User: What surface does this nanobody cover on its target, a STAS domain-containing protein from Mycobacteriaceae?

Target: MYGNPSFDCAGAQIHAVCRQLATVVTVDGTIDDTNIERVSALARRFVLTEKPFVLDLSGVTSAAGQLISMLYDVDESCFHADVEWSVIASDAVARVLRASGVSFPVAESVPEALHQFADNIDQRRRLLPLLTKKTA

Starting nanobody: EVQLVESGGGLVQAGGSLRLSCAASGFTVSLYYMGWYRQAPGKQRVVVASIRPSGTTYYPDSVKGRFTISRDNAKNTVYLQMNSLKPEDTAVYYCAKYAWEGINLYLHWGQGTQVTVSS

The two are predicted to dock like this:
């Protein structure tokens, strides 16, 4: 159980809030090659078992392509914790995502992410092992 | 644009082995969650292996130790090595690519390849 810690990572500020239905980590400012490793490590500390994770990047004003590696690292941490996660993108982050051609679970807002987690609770333990509902 | 073509299925006796292949086009397999699913007649489609971009794999208990997912990034191909096959492994096997559209998870499927295990 984390309180409400705040960290400064050379141009980025990271804030974590443990809410009833999820842990929310907010990153504001710049994510670039000088701070990406620290930002990733700090954000992943808050991935907890039994609690979905929201990475709120809506306040990120500048993002380097290395952001993609951070999102993979978060996904890996959430997989090992057996929890769902979502990311909220700023315009800068959205540009990086589009240019990369990969996909992540992008929510429009924290409330949307929380609503989706609540809707998937009975499927969450079986999400990756059993995906029978959605097709392209 | 996105295409997944499974191959390598067939008839095999119990205790035997098969290697399934999934040739992918329109995307790079190493950048996506990839999986193998199977569907027996009258049953729902269920995962039997998945591999993450990091290379981390997952297997349900029913196949753990017998099935191995792997990929060859140079060939943009995903494999499923199936050993010690049992009649209950009889199913159509599908390769799947996971994709998110917002918060909605979608899977792109291949057409499947039949695996039949005789006793």

Reply: It covers a helical face bearing acidic and aromatic residues, from Tyr72 to Phe79, and a loop from Gly101 to Ala107, extending to a second helix and the C-terminal tail. The binder's CDR2 lies against the helical face, CDR3 follows the loop, and CDR1 touches both. Numbering is sequential along each chain, not an antibody scheme. All structures and outcomes here are computed, not measured.

User: Does Tyr32Thr improve predicted binding to the target?

Reply: Yes, predicted binding improves, and this variant becomes the running best. In CDR1, Tyr32 hydrogen-bonds to the backbone of target Gly101, whereas threonine has no lasting contact. Elsewhere, binder Tyr33 gains packing against target Leu130, while binder Thr56 and Leu105 lose theirs against target Phe79 and Leu131, respectively. These contacts don't explain the gain, but the tyrosine's hydrogen bond appears dispensable.

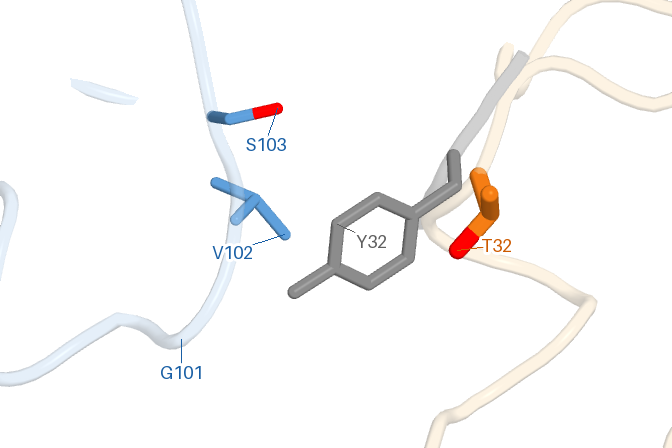
Tyr32Thr beside target Gly101, Val102 and Ser103, with the old side chain gray, the new one orange and target residues blue. The close-ups each come from a single predicted structure, whose polar contacts are dashed; the text follows the consensus of the predictions, so the two can differ.

User: Is Tyr98Arg likely to strengthen binding?

Reply: No, it is predicted to weaken binding greatly, so Tyr98 stays. This CDR3 tyrosine rests against Leu130 in the target's tail. With arginine, no reliable binding arrangement emerges, so there are no new contacts to compare. A charged group may be a poor substitute for a ring beside that hydrophobic residue.

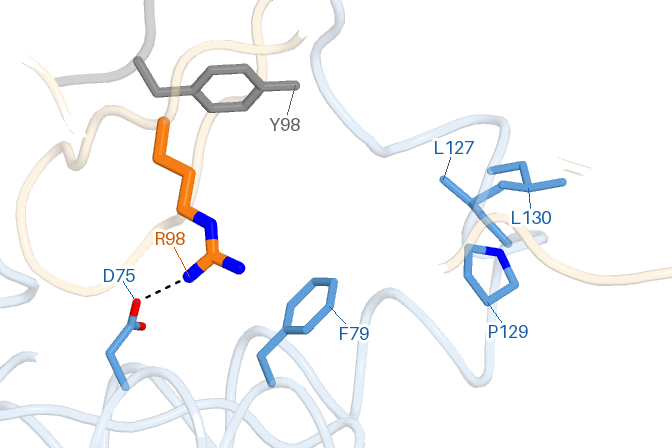
Tyr98Arg with target Asp75, Phe79, Leu127, Pro129 and Leu130.

User: I wonder if you could help me understand the effect of Ser54Arg on how well the binder recognises the target.

Reply: Predicted recognition improves, and the swap joins the running best. In CDR2, Ser54 hydrogen-bonds to target Glu76. Arginine reaches further along the target helix, forming a salt bridge with Asp73, hydrogen-bonding to the side chain and backbone of Ser69, and lying against Tyr72 and Glu76. Its length and positive charge probably suit this acidic face. Binder Thr56 also regains target Phe79, while binder Ser50 loses contact with target Leu130.

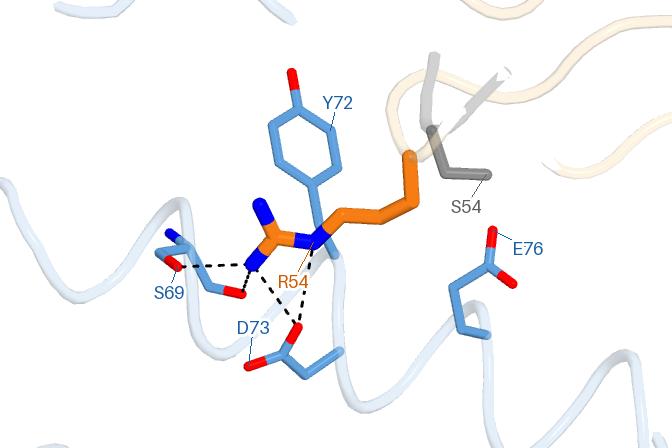
Ser54Arg with target Ser69, Tyr72, Asp73 and Glu76.

User: Is Ala99Thr something I'd regret ordering, binding-wise?

Reply: Not really; predicted binding is about the same, and the running best keeps alanine. Either residue at this CDR3 position only grazes target Ser103, so threonine's extra hydroxyl and methyl groups seem to find nothing useful to do.

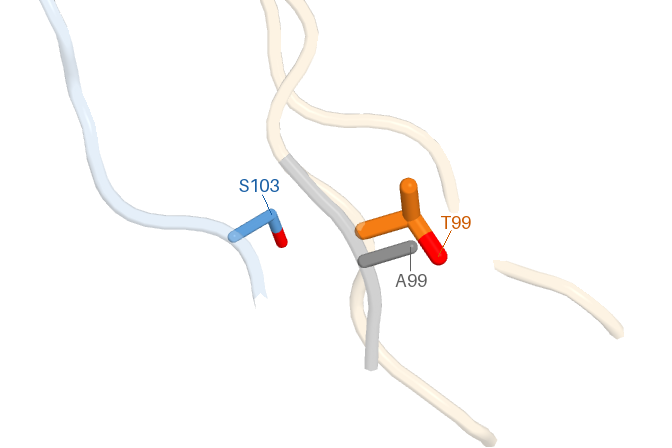
Ala99Thr beside target Ser103.

User: Does Tyr33Val improve binding in the predictions?

Reply: Yes, modelled binding improves, and valine is carried forward. Tyr33 in CDR1 only brushes target Leu131, and valine makes no persistent contact. The binder shifts on the target, so removing the bulky ring may let it settle better, though no direct contact accounts for the gain.

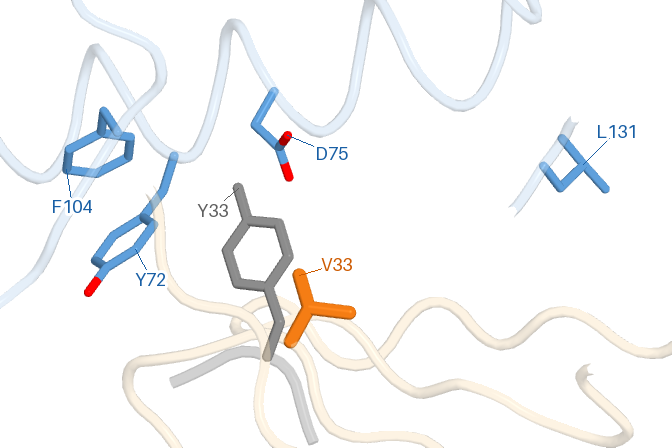
Tyr33Val with target Tyr72, Asp75, Phe104 and Leu131.

User: Is Tyr58Met likely to strengthen binding?

Reply: No, it is predicted to be neutral, and Tyr58 stays. The binder moves, but both side chains at this CDR2 position lie against target Phe79. Methionine's flexible, nonpolar chain can apparently stand in for the aromatic ring without adding anything.

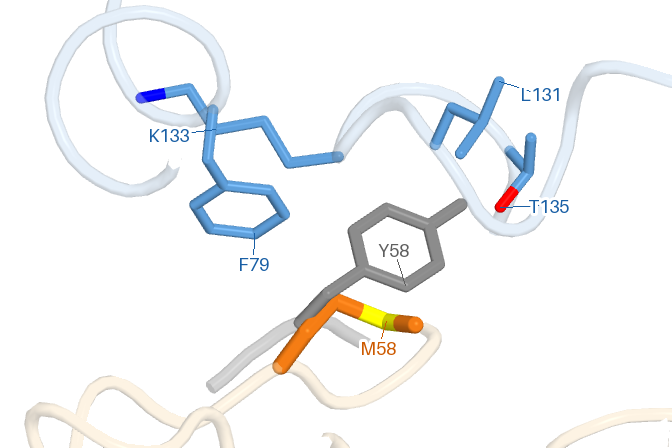
Tyr58Met with target Phe79, Leu131, Lys133 and Thr135.

User: How does Asn104Ser affect recognition of the target?

Reply: Predicted recognition looks essentially the same, so this round leaves the running best alone. The binder's placement changes, but neither asparagine nor the smaller serine holds a contact with the target from this CDR3 position.

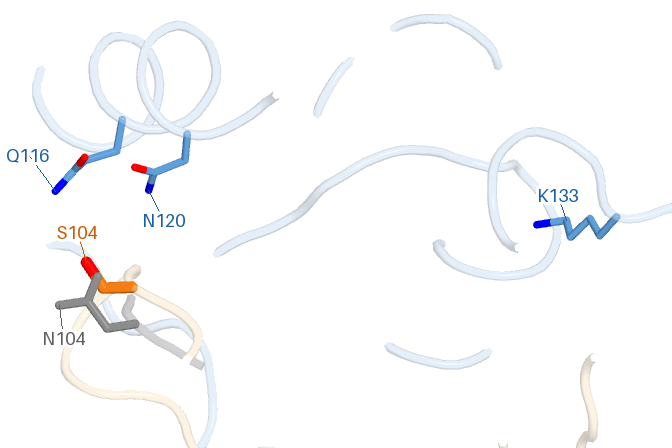
Asn104Ser with target Gln116, Asn120 and Lys133.

User: Would I regret ordering Ile103Trp?

Reply: Probably; predicted binding gets much worse, and isoleucine stays. In CDR3, Ile103 makes a backbone-to-backbone hydrogen bond with target Val106 and nestles against target Ala107, Glu112 and Gln116. Tryptophan keeps the hydrogen bond, but the binder shifts and only the Gln116 packing remains. The broad, rigid indole probably cannot fit where the compact aliphatic chain sits.

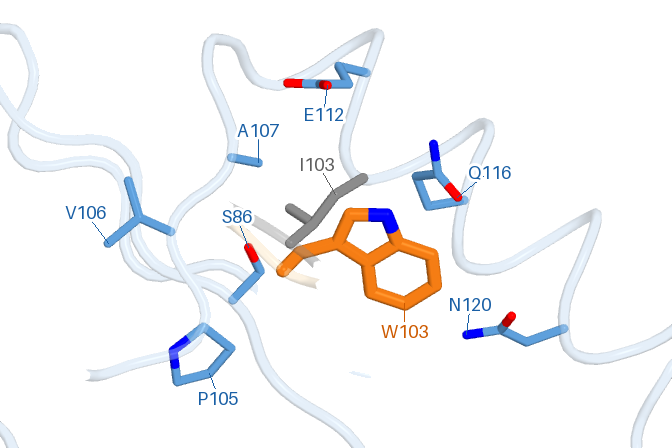
Ile103Trp with target residues including Val106, Ala107, Glu112 and Gln116.

User: Does Arg52Trp improve modelled binding?

Reply: No, it makes modelled binding worse, so arginine is kept. Arg52 in CDR2 forms a salt bridge with target Asp75 and leans on Phe79. Tryptophan hydrogen-bonds to Asp75 instead and contacts target Tyr72, Glu76 and Phe79. As the binder repositions, its Val33, Val47 and Tyr58 pick up target Tyr72, Phe79 and His80, respectively. However, binder Leu31 leaves target Val102, and binder Arg54 loses its hydrogen bonds to target Ser69. The added packing seems not to repay the lost charge pairing and the disturbed neighbours.

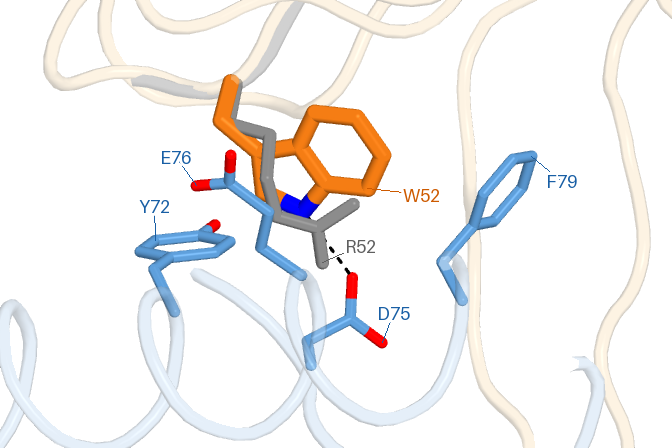
Arg52Trp with target Tyr72, Asp75, Glu76 and Phe79, the old binder overlaid on the new pose.

User: Is Arg52Phe likely to strengthen binding?

Reply: No, it is expected to weaken binding, and Arg52 again stays. Phenylalanine sits against target Glu76 and Phe79 but cannot form the Asp75 salt bridge. In the shifted complex, binder Ile103 gains target Ser86 and Phe117, and binder Asn104 hydrogen-bonds to target Asn120. Meanwhile, binder Arg54 loses its bond to the side chain of target Ser69 and its packing against Glu76, and binder Thr56 leaves target Phe79. Both aromatic swaps suggest that arginine's charge helps hold CDR2 in place.

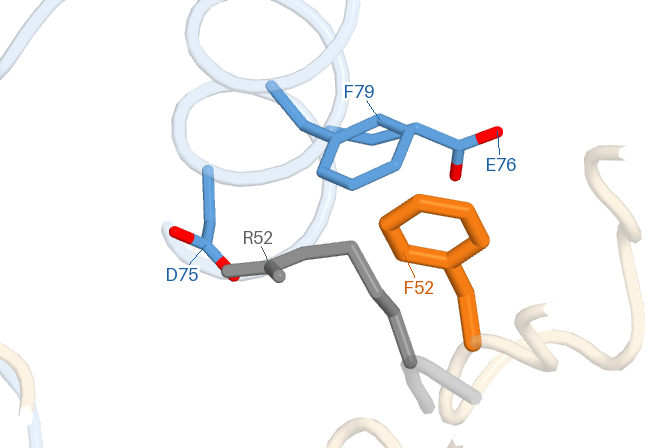
Arg52Phe with target Asp75, Glu76 and Phe79.

User: Could you help me understand what Asn104Gln does to recognition?

Reply: Computed recognition is essentially unchanged, and asparagine remains. Glutamine carries the same amide on a longer chain, yet neither engages the target consistently. Together with the serine round, this suggests that the position tolerates different neutral polar residues.

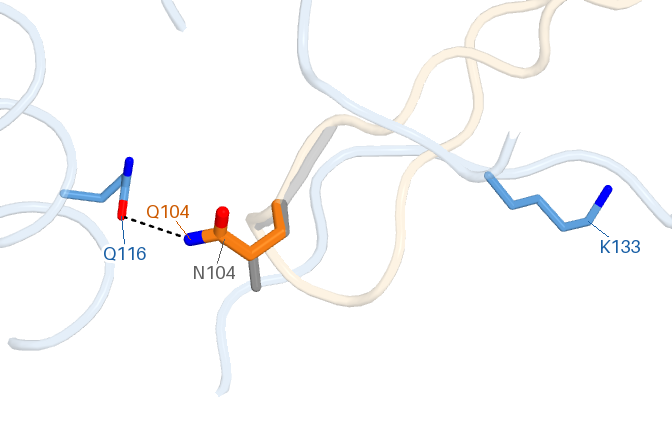
Asn104Gln with target Gln116 and Lys133.

User: Is Leu107Val a swap I'd regret, binding-wise?

Reply: Not really; expected binding is about the same, and the running best keeps leucine. Leu107 in CDR3 touches Thr135 in the target's tail, a contact the shorter valine lacks. The binder shifts, and its Tyr98 gains packing against target Leu131. Either these changes offset each other or neither matters much.

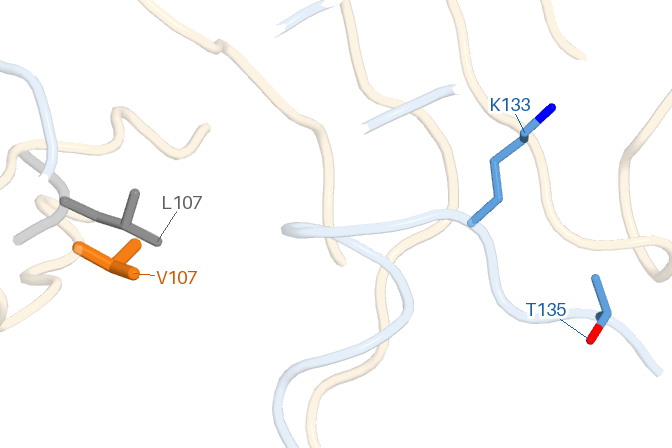
Leu107Val with target Lys133 and Thr135.

User: Does Trp100Leu improve predicted binding?

Reply: No, it makes predicted binding far worse, so tryptophan stays. Trp100 in CDR3 lies along target Ser103, Phe104 and Pro105, with its backbone hydrogen-bonded to Ser103. Leucine keeps all those contacts. The binder also moves, adding a hydrogen bond from its Arg52 to the backbone of target Leu130, and packing from its Tyr98 and Leu105 against target Leu130 and Leu127, respectively. The contacts alone don't explain the loss; perhaps the flat indole covers this loop more fully than leucine can.

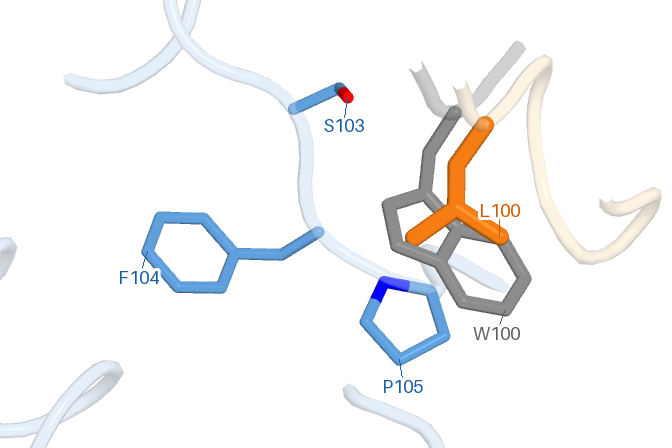
Trp100Leu with target Ser103, Phe104 and Pro105.

User: Is Leu105Trp likely to strengthen binding?

Reply: No, the prediction is weaker binding, and leucine is retained. Leu105 in CDR3 makes only glancing contact with target Thr135, and tryptophan just skims target Thr132 and Lys133. The binder shifts, so the extra bulk may disturb its seating without finding a surface to cover, though such faint contacts leave the cause uncertain.

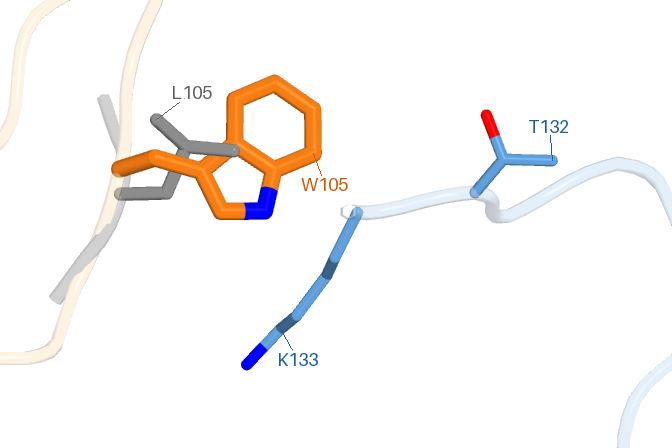
Leu105Trp with target Thr132 and Lys133.

User: I wonder how Ile103Leu affects recognition of the target.

Reply: Modelled recognition looks much the same, so Ile103 stays. With leucine, the binder shifts and loses the backbone hydrogen bond to target Val106, but keeps the packing against target Ala107, Glu112 and Gln116 and extends it to Pro105 and Val106. Tryptophan keeps that bond and loses packing, so the comparison suggests that side-chain fit matters more here.

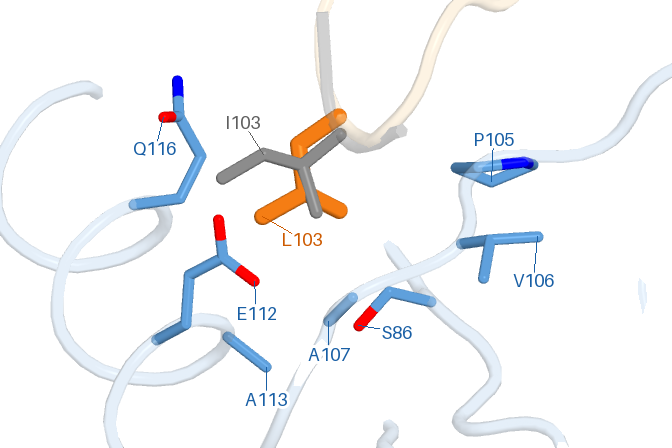
Ile103Leu with target residues including Pro105, Val106, Ala107, Glu112 and Gln116.

User: Would I regret ordering Pro53Trp?

Reply: Not really; predicted binding is roughly unchanged, and proline stays. Pro53 in CDR2 rests on target Tyr72. Tryptophan keeps that contact and also reaches target Asp75, Val102 and Phe104, but the binder moves and the backbone of its Leu31 loses a hydrogen bond to target Tyr72. The gains and the loss may cancel.

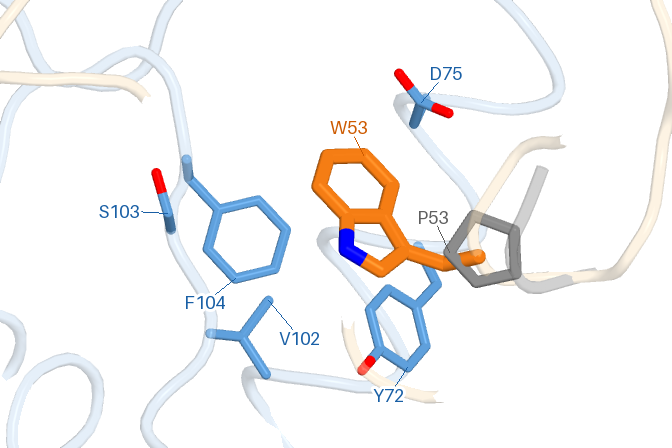
Pro53Trp with target Tyr72, Asp75, Val102, Ser103 and Phe104.

User: Which design comes out best overall?

Reply: The one carrying Tyr32Thr/Tyr33Val/Ser54Arg. Its predicted binding is far better than the starting nanobody's, and its interface is modelled with confidence.

Its sequence is: EVQLVESGGGLVQAGGSLRLSCAASGFTVSLTVMGWYRQAPGKQRVVVASIRPRGTTYYPDSVKGRFTISRDNAKNTVYLQMNSLKPEDTAVYYCAKYAWEGINLYLHWGQGTQVTVSS

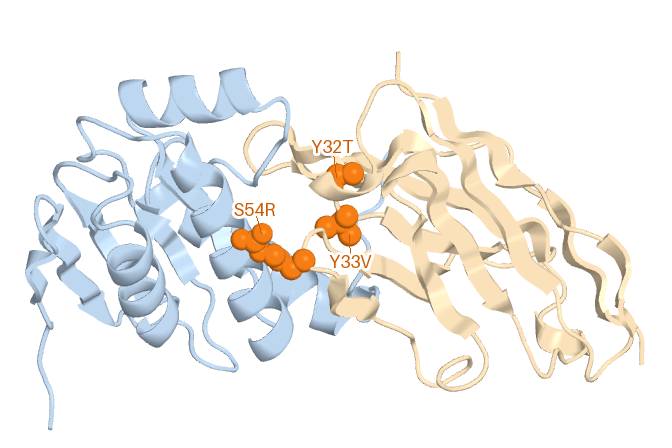
The whole final complex, with the target pale blue, the binder pale orange and the Tyr32Thr/Tyr33Val/Ser54Arg side chains as orange spheres.

User: What does this target want from a binder?

Reply: On the acidic helical face, the predictions favor long, positively charged side chains: binder Arg52 pairs with target Asp75, and binder Arg54 pairs with target Asp73 while bonding to Ser69. Binder Thr56 adds a hydrogen bond to target Glu76. Around these, binder Leu31 and Pro53 engage target Tyr72, and binder Thr56 and Tyr58 cover target Phe79, with methionine an acceptable alternative at 58. At binder positions 32 and 33, the smaller threonine and valine are favored over tyrosine, although neither holds the target directly.

Along the target loop, the predictions favor tryptophan at binder position 100, backbone pairing between binder Gly102 and target Val106, and a medium-sized aliphatic residue, isoleucine or leucine, at binder position 103. The swaps tried at binder positions 99, 104 and 107 make little difference.

In the binder, the predictions argue most strongly against arginine at 98, leucine at 100 and tryptophan at 103, and also against tryptophan or phenylalanine at 52 and tryptophan at 105. They favor matching charge on the helix and shape along the loop over simply adding bulk or contacts.